Scientist: The target is a bacterial DUF4404 domain-containing protein, or possibly one domain of it: MNSDNLKHAVQALREEIAQLDPSQESHRERLENLLCDLEKQISGETETQGQTLSGLNQLVTHFESEHPKLTDILNRISVLLSNMGI

The starting design is a 93-residue minibinder: SALERILEHMKNSKNPILREAYERIDEKMREFERADAEEGKRILNEILDIMVDALLEAGVISKEDAEELREGRRIIVLMFIFFLIEKKRREAQ

This is the structural model for those sequences.
């Protein structure tokens, strides 16, 4: 387990949770649960990497469903770049 | 994730605007791994700005799309944090 690699992402997540504005408040519980799970992994309290990844995938799916306009723009960018003929 | 695909395409693009932006983003991601909390937040915002500016300059997005991405800055930063977590988890395997 490479816990040092997660430390900086966990730090950034903690800062974003502390600064949630009203439009993002619906995400607080899910983000706090992810933060709790990541902090446990860093401290060595759990070895269940699969559970964290499953929870992250569910969070991302839900997050994208709550922000369809932004998600659509990002997906269109991905398609357009793919079509530029690398 | 969409962000991961976007970065990979920018890296491999024939367009120098996109490749140069990727190189700057890649450098910022390495700096992020050494940053404290305040600098880390600044770096994530810089990465978003570099990406949006390059996509706009390269004609990949409209001015309206760029504005929408900037208005959604905190959401995009969270999505980027999710990407970084996923990336680090895969590298651990």
């Amino acid at each position: 387990m490479n816990s040092d690699n997660l430390k900086h992402a966990v730090q950034a997540l903690r800062e974003e949770i502390a600064q949630l504005d009203p439009s993002q408040e619906s995400h607080r519980e899910r983000l706090e649960n992810l933060l709790c799970d990541l902090e446990k992994q860093i401290s060595g309290e759990t070895e269940t990497q699969g559970q964290t990844l499953s929870g992250l995938n569910q969070l991302v799916t839900h997050f994208e469903s709550e922000h369809p306009k932004l998600t659509d723009i990002l997906n269109r960018i991905s398609v357009l770049l793919s079509n530029m003929g690398i | 994730s969409a962000l991961e695909r976007i970065l990979e395409h920018m890296k491999n693009s024939k367009n120098p605007i996109l490749r140069e932006a990727y190189e700057r983003i890649d450098e910022k991601m390495r700096e992020f791994e050494r940053a404290d909390a305040e600098e880390g937040k600044r770096i994530l915002n810089e990465i978003l700005d570099i990406m949006v500016d390059a996509l706009l300059e390269a004609g990949v997005i409209s001015k309206e799309d760029a504005e929408e991405l900037r208005e959604g800055r905190r959401i995009i930063v969270l999505m980027f944090i999710f990407f970084l977590i996923e990336k680090k988890r895969r590298e651990a395997q």

How does it sit?

Colleague: Every structure and outcome here is computed, not measured in a laboratory. The binder's fourth helix lays L78, I81, F82 and I85 along a mostly hydrophobic surface that includes target L13, L56 and F63. Its first helix meets target L74, I77 and L81. Binder D65 and E68 form salt bridges with target R76 and K69.

Scientist: Each trial makes swaps in the best binder so far, the reference, and is compared with it. What happens with M10I, R34T, I81L and F82Y?

Colleague: The model makes it far less likely to bind and cannot place it reliably. In the fourth helix, binder I81 lies against target A12 and L13, and F82 sits among target L56, V60 and F63. Tyrosine may bury an unpaired hydroxyl there, though any of the swaps could contribute.

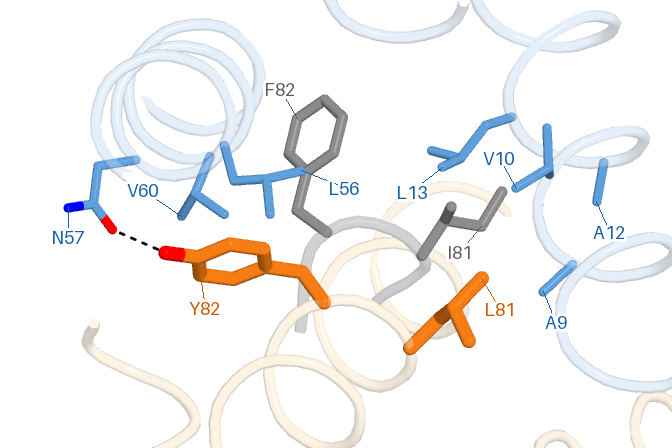
Binder F82Y and I81L near target A12, L13, L56 and V60, with old side chains gray, new ones orange and target residues blue. The close-ups each come from a single predicted structure, whose polar contacts are dashed; only those that persist from model to model count as bonds in the text.

Scientist: What about F32L, E68G and I81H?

Colleague: Again far less likely to bind, by the model, with no dependable pose. Glycine removes binder E68's salt bridge and tends to weaken helices, while histidine brings a polar ring to target A12 and L13. Leucine also shrinks the second-helix side chain that meets target H8, A9 and A12.

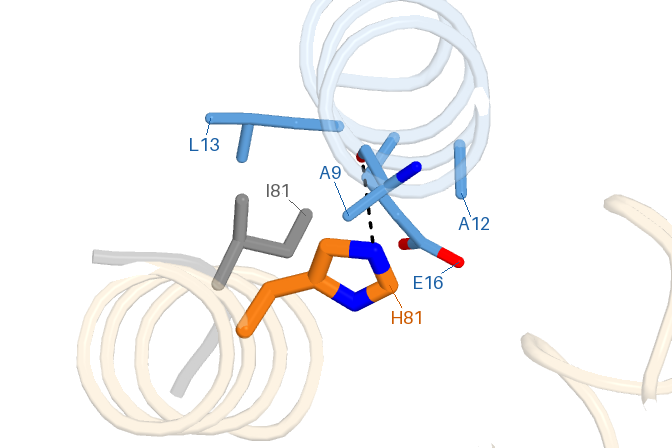
Binder I81H beside target A9, A12, L13 and E16.

Scientist: And E68Y, L69F and F82M, all in the fourth helix?

Colleague: Predicted binding becomes much less likely, and the binder's position is uncertain. Tyrosine cannot keep the salt bridge to target K69, phenylalanine adds bulk where binder L69 meets target I73 and L74, and methionine replaces a rigid ring. Their effects cannot be separated.

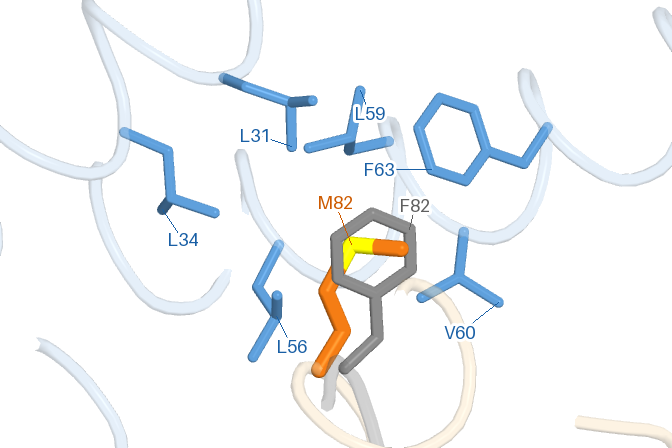
Binder F82M among target L31, L34, L56, L59, V60 and F63.

Scientist: How do A2S, L78I and F82M fare?

Colleague: By the model, this design is far more likely to bind, and it becomes the reference. Binder S2, in the first helix, adds a hydrogen bond to target N75. I78 keeps target E16 and F63, leaves L31, and reaches L13, I17 and L20. Binder M82 trades target L31 and L34 for L13, keeping L56, L59, V60 and F63. Branched isoleucine and flexible methionine may fit this surface better, though no swap earns the credit alone. Evidently F82M need not be harmful, despite the previous trial.

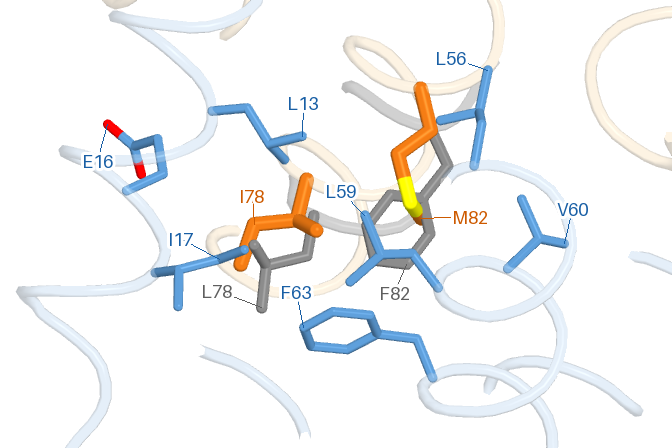
Binder F82M and L78I against target L13, E16, I17, L56, V60 and F63.

Scientist: From there, what do S2L, D65W and I78D do?

Colleague: They leave it much less likely to bind in the model. Binder D78 loses target I17 and L20 and puts a negative charge near target E16. Binder L2 and W65 touch more of the target but give up the hydrogen bond to N75 and the salt bridge to R76. Extra contact apparently cannot offset poorly matched chemistry.

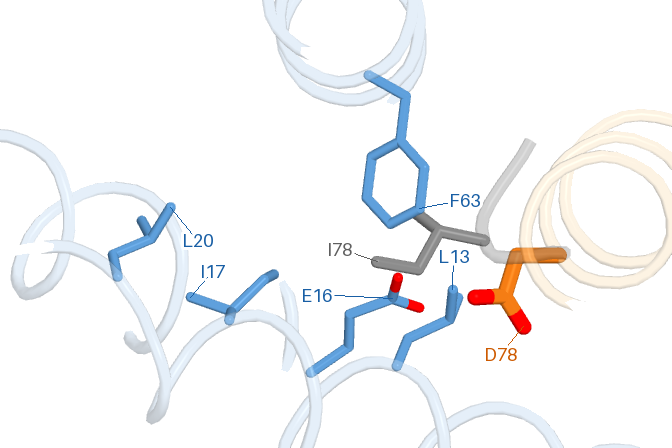
Binder I78D near target L13, E16, I17, L20 and F63.

Scientist: Suppose the swaps are S2K, A37V, E68L and I78L.

Colleague: Binding is predicted to be far less likely. Binder K2 gains a salt bridge to target E64, but L68 loses the one to K69, and V37, in the third helix, loses target A12. Back as leucine, binder position 78 no longer reaches target L13, I17 or L20, which suggests that shape matters there as well as hydrophobicity.

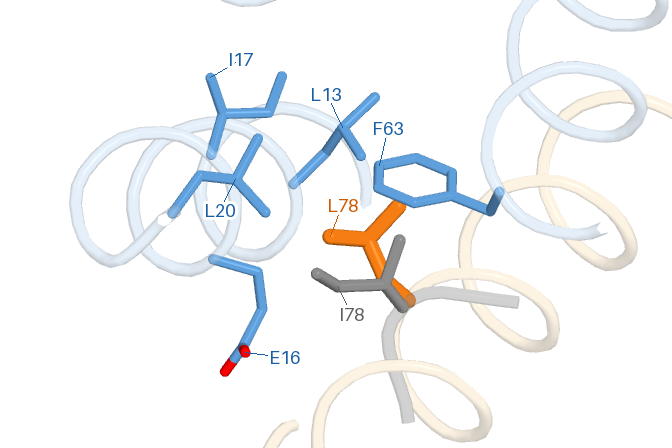
Binder I78L beside target L13, E16, I17, L20 and F63.

Scientist: What comes of K41Y, G72I and K88V?

Colleague: The model rates it far less likely to bind and finds no trustworthy pose. In the reference, binder K41 on the third helix pairs with target E15, a salt bridge tyrosine cannot make. Isoleucine may crowd the spot where binder G72 skims target L70, and valine shortens binder K88, which meets target M1 and L6.

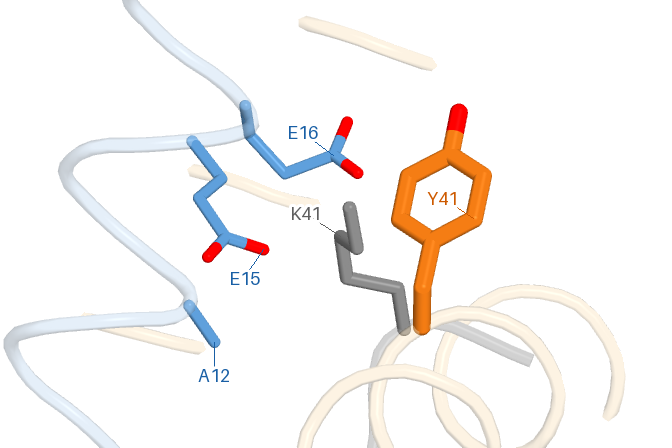
Binder K41Y near target A12, E15 and E16, with the variant laid onto the earlier design's pose.

Scientist: And K41R, L44A, K87R and K88L?

Colleague: This one is more likely to bind, by the model, and takes over as the reference. Binder R41 forms salt bridges with both target E15 and E16, where lysine bridged only to E15, and also touches A12. Arginine's broad charged tip plausibly suits neighbouring glutamates. Binder L88 rests against target N5 and L6. Positions 44 and 87 make no lasting target contact before or after, but all four swaps carry forward.

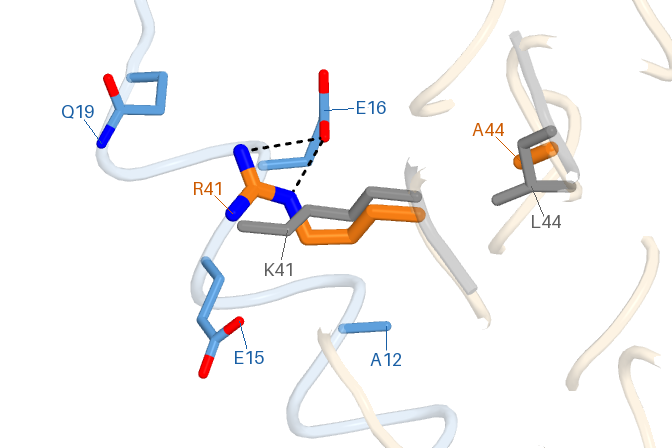
Binder K41R and L44A, shown with target A12, E15, E16 and Q19.

Scientist: How about I6N, H9S, G72Y and I81V?

Colleague: The modelled chance of binding drops sharply. On the first helix, binder N6 gains hydrogen bonds to the target backbone but puts a polar group against target I77 and L81, probably a poor exchange. The smaller binder S9 loses target S82, and V81 loses target A12 and E16. Binder Y72 does lean on target L70, without rescuing the design.

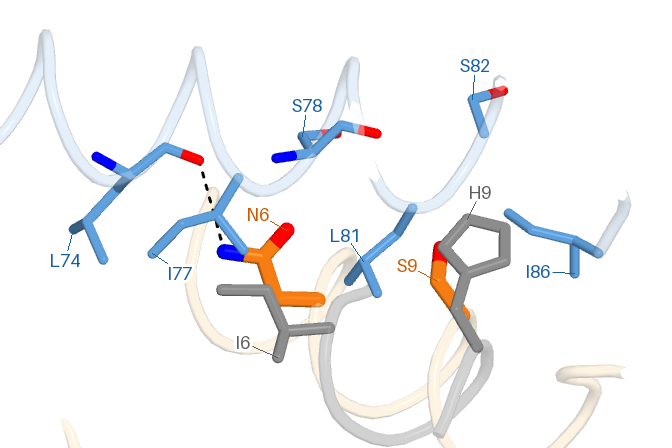
Binder I6N and H9S facing target L74, I77, S78, L81 and S82.

Scientist: What is the result of A35H, L69Y, R74V and Q93V?

Colleague: Far less likely to bind, says the model, which settles on no convincing pose. Binder R74, in the fourth helix, makes a salt bridge to target E16 and a hydrogen bond to the backbone of Q19. Valine can do neither. Tyrosine may also be too large where binder L69 meets target I73. The other two positions have little or no target contact.

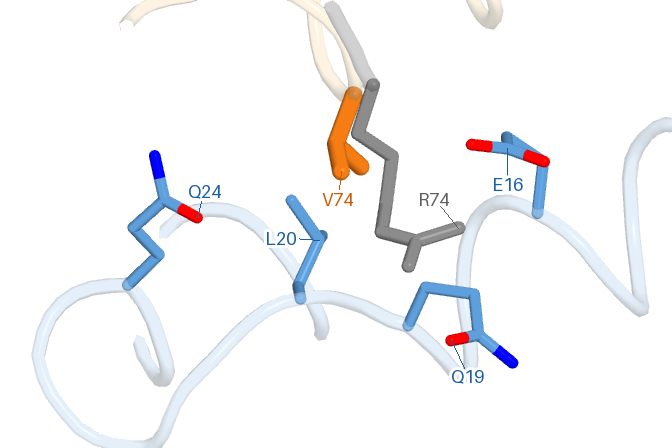
Binder R74V near target E16, Q19, L20 and Q24.

Scientist: What if the swaps are R41H, E86P and L88H?

Colleague: Then it is much less likely to bind, according to the model. Binder H41, shorter and mostly neutral, hydrogen-bonds to target E16 but loses both salt bridges. Binder H88 loses target L6. Binder P86 touches target L56, yet proline probably strains the fourth helix.

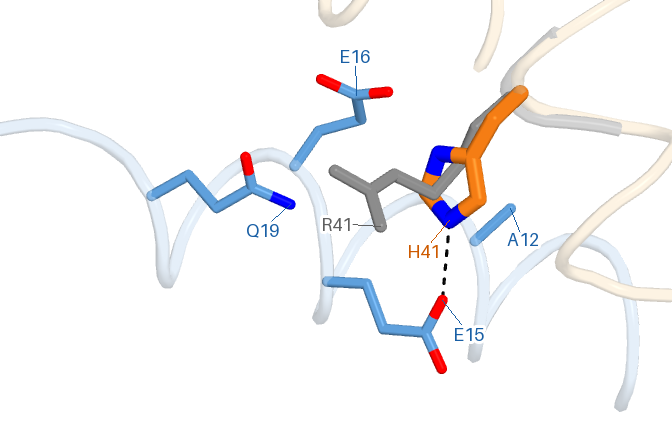
Binder R41H beside target A12, E15, E16 and Q19.

Scientist: And M10Q, E86V and Q93H?

Colleague: The model finds this design less likely to bind. Binder V86 gains hydrophobic contact with target L53 and L56, Q10 loses methionine's faint touch on target L81, and H93 stays clear of the target. The contacts don't explain the decline.

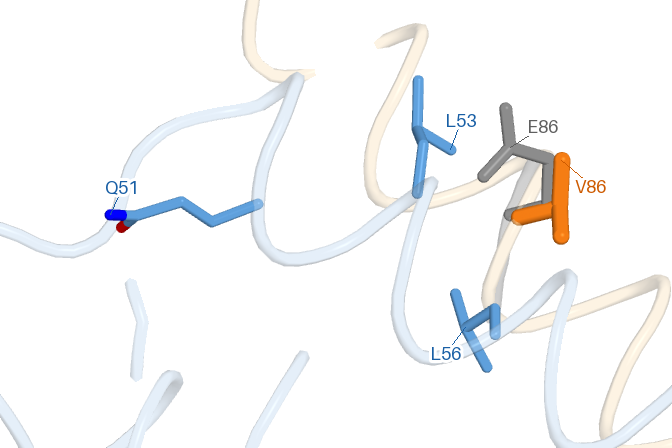
Binder E86V near target Q51, L53 and L56.

Scientist: Where do L3V, N12E, A37G and M82W leave it?

Colleague: Far less likely to bind, in the prediction. Binder W82 reaches target L31 but loses L56, so its large, rigid ring may fit less well than methionine. Binder V3 lets go of target L74, G37 gives up alanine's firm contact with target Q11 and A12, and E12 loses a marginal touch on target I86.

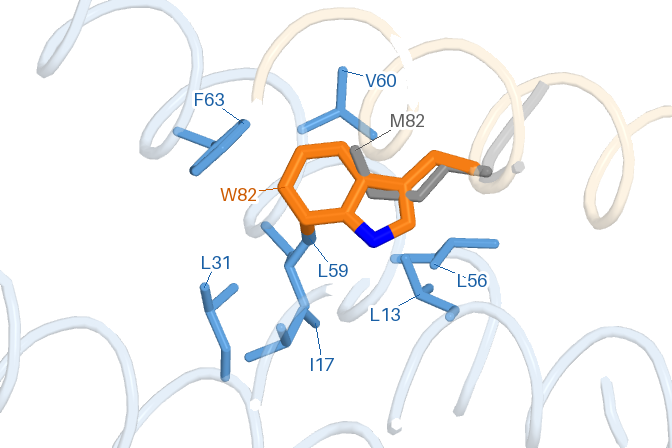
Binder M82W among target L13, L31, L56, L59, V60 and F63.

Scientist: What about A37L, R41K, E68D and I78V?

Colleague: These chemically mild swaps make predicted binding far less likely. Binder K41 keeps the salt bridge to target E15 but not to E16, and the shorter V78 no longer reaches target L20. Binder D68 still pairs with target K69, and L37 adds contact with target E15. Lost reach at 41 and 78 is a plausible cause, though not an isolated one.

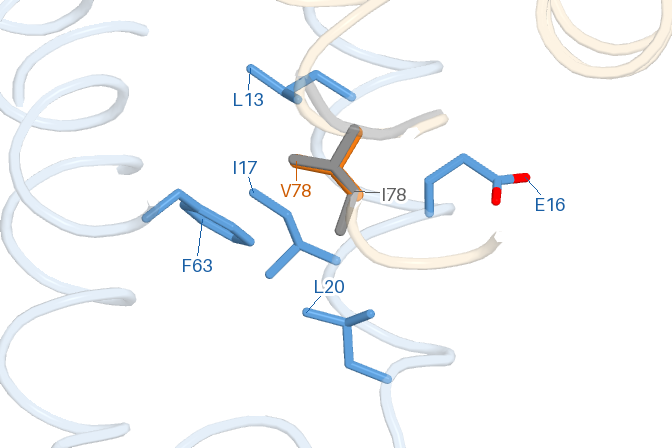
Binder I78V beside target L13, E16, I17, L20 and F63.

Scientist: And N12S, E33I and E38Y?

Colleague: It is about as likely to bind as the reference, by the model, so the reference stays. Binder position 33, in the second helix, hydrogen-bonds to target N5 through its backbone, which isoleucine does equally well. Positions 12 and 38 only graze target I86 and E15 to begin with, so there is probably little to lose.

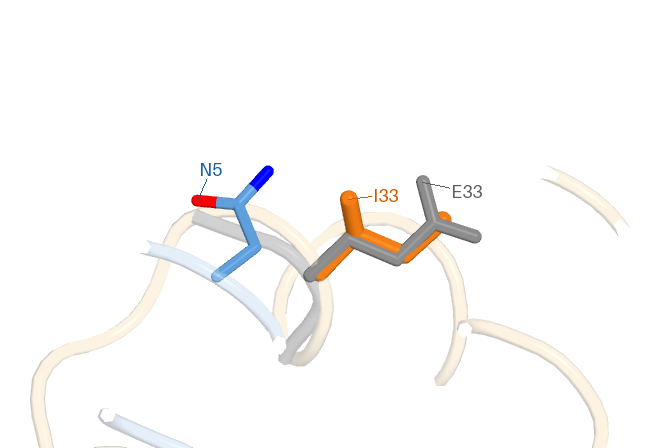
Binder E33I next to target N5.

Scientist: How do H9Y, K14F, A37V and I85Y turn out?

Colleague: Binding becomes less likely in the model. Binder Y85, on the fourth helix, extends to target L6, L38 and I42 but loses L13. Binder Y9 and V37 add target S78 and H8, respectively. In the loop, binder F14 loses lysine's backbone hydrogen bond with target I86. The added bulk may unsettle the existing fit.

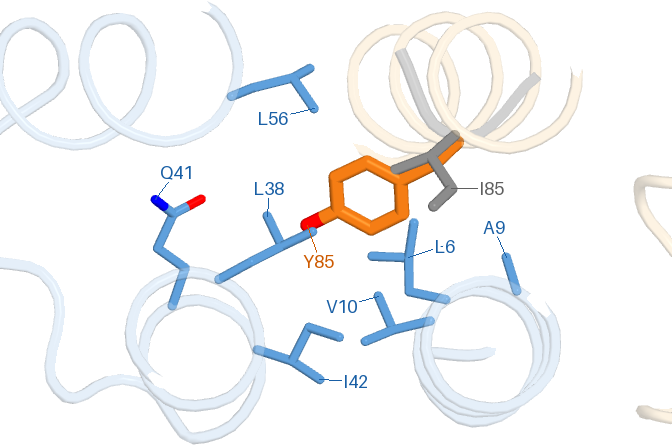
Binder I85Y among target L6, A9, V10, L38, I42 and L56.

Scientist: What follows from I6M, F32I and R74K?

Colleague: The design is less likely to bind, as modelled. Binder M6 keeps target I77 but loses L74 and L81, and I32 drops away from target A9. Binder K74 still touches target L20 but lacks arginine's bonds to E16 and Q19, suggesting that positive charge alone is not enough there.

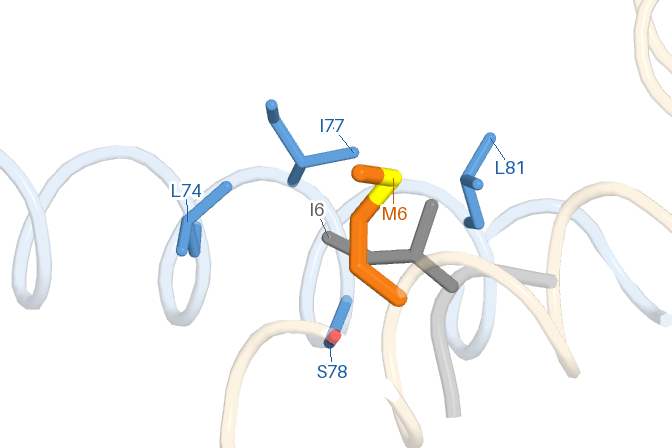
Binder I6M facing target L74, I77, S78 and L81.

Scientist: And R41L, I78G, M82E and L88K?

Colleague: By the model, it is far less likely to bind, and no reliable pose emerges. Leucine cannot pair with target E15 and E16, glycine removes the side chain against target I17 and L20, and glutamate brings charge to the hydrophobic patch around target L56 and F63. Any of those could be costly. Binder position 88 simply returns to lysine.

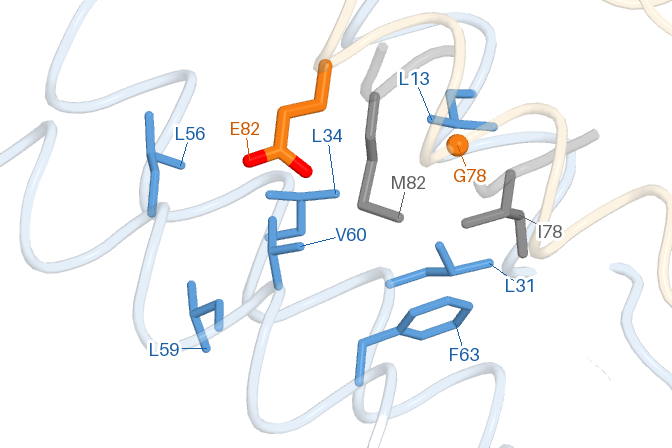
Binder M82E and I78G near target L13, L56, L59, V60 and F63.

Scientist: Which design is best overall?

Colleague: The one carrying A2S, L78I and F82M, followed by K41R, L44A, K87R and K88L. By the model, it is far more likely to bind than the start, and its interface is confidently predicted. Its sequence is: SSLERILEHMKNSKNPILREAYERIDEKMREFERADAEEGRRIANEILDIMVDALLEAGVISKEDAEELREGRRIIVIMFIMFLIERLRREAQ

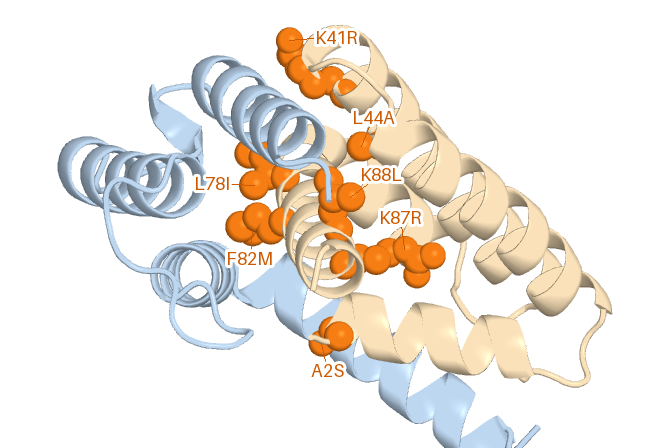
The whole final complex, with the target pale blue, the binder pale orange and side chains that differ from the start as orange spheres.

Scientist: So what does this target want from a binder?

Colleague: Since the swaps came in groups, single-position preferences are inferences. The predictions favor a well-fitted hydrophobic stripe on the binder's fourth helix: I78 against target I17, L20 and F63, M82 against target L56, V60 and F63, and I81 and I85 over target L13. On the first helix, they favor I6 against target L74, I77 and L81, with S2 hydrogen-bonding to target N75.

Around that core, they favor long, positive binder arginines at 41 and 74 for target E15 and E16, and acidic residues at 65 and 68 for target R76 and K69. Binder positions 12, 33 and 38 look tolerant. The predictions argue against charged or polar groups in the hydrophobic patches, shortened side chains at 78 and 81, larger rings at 82 and 85, proline or new glycines in the helices, and trading salt bridges for bulk.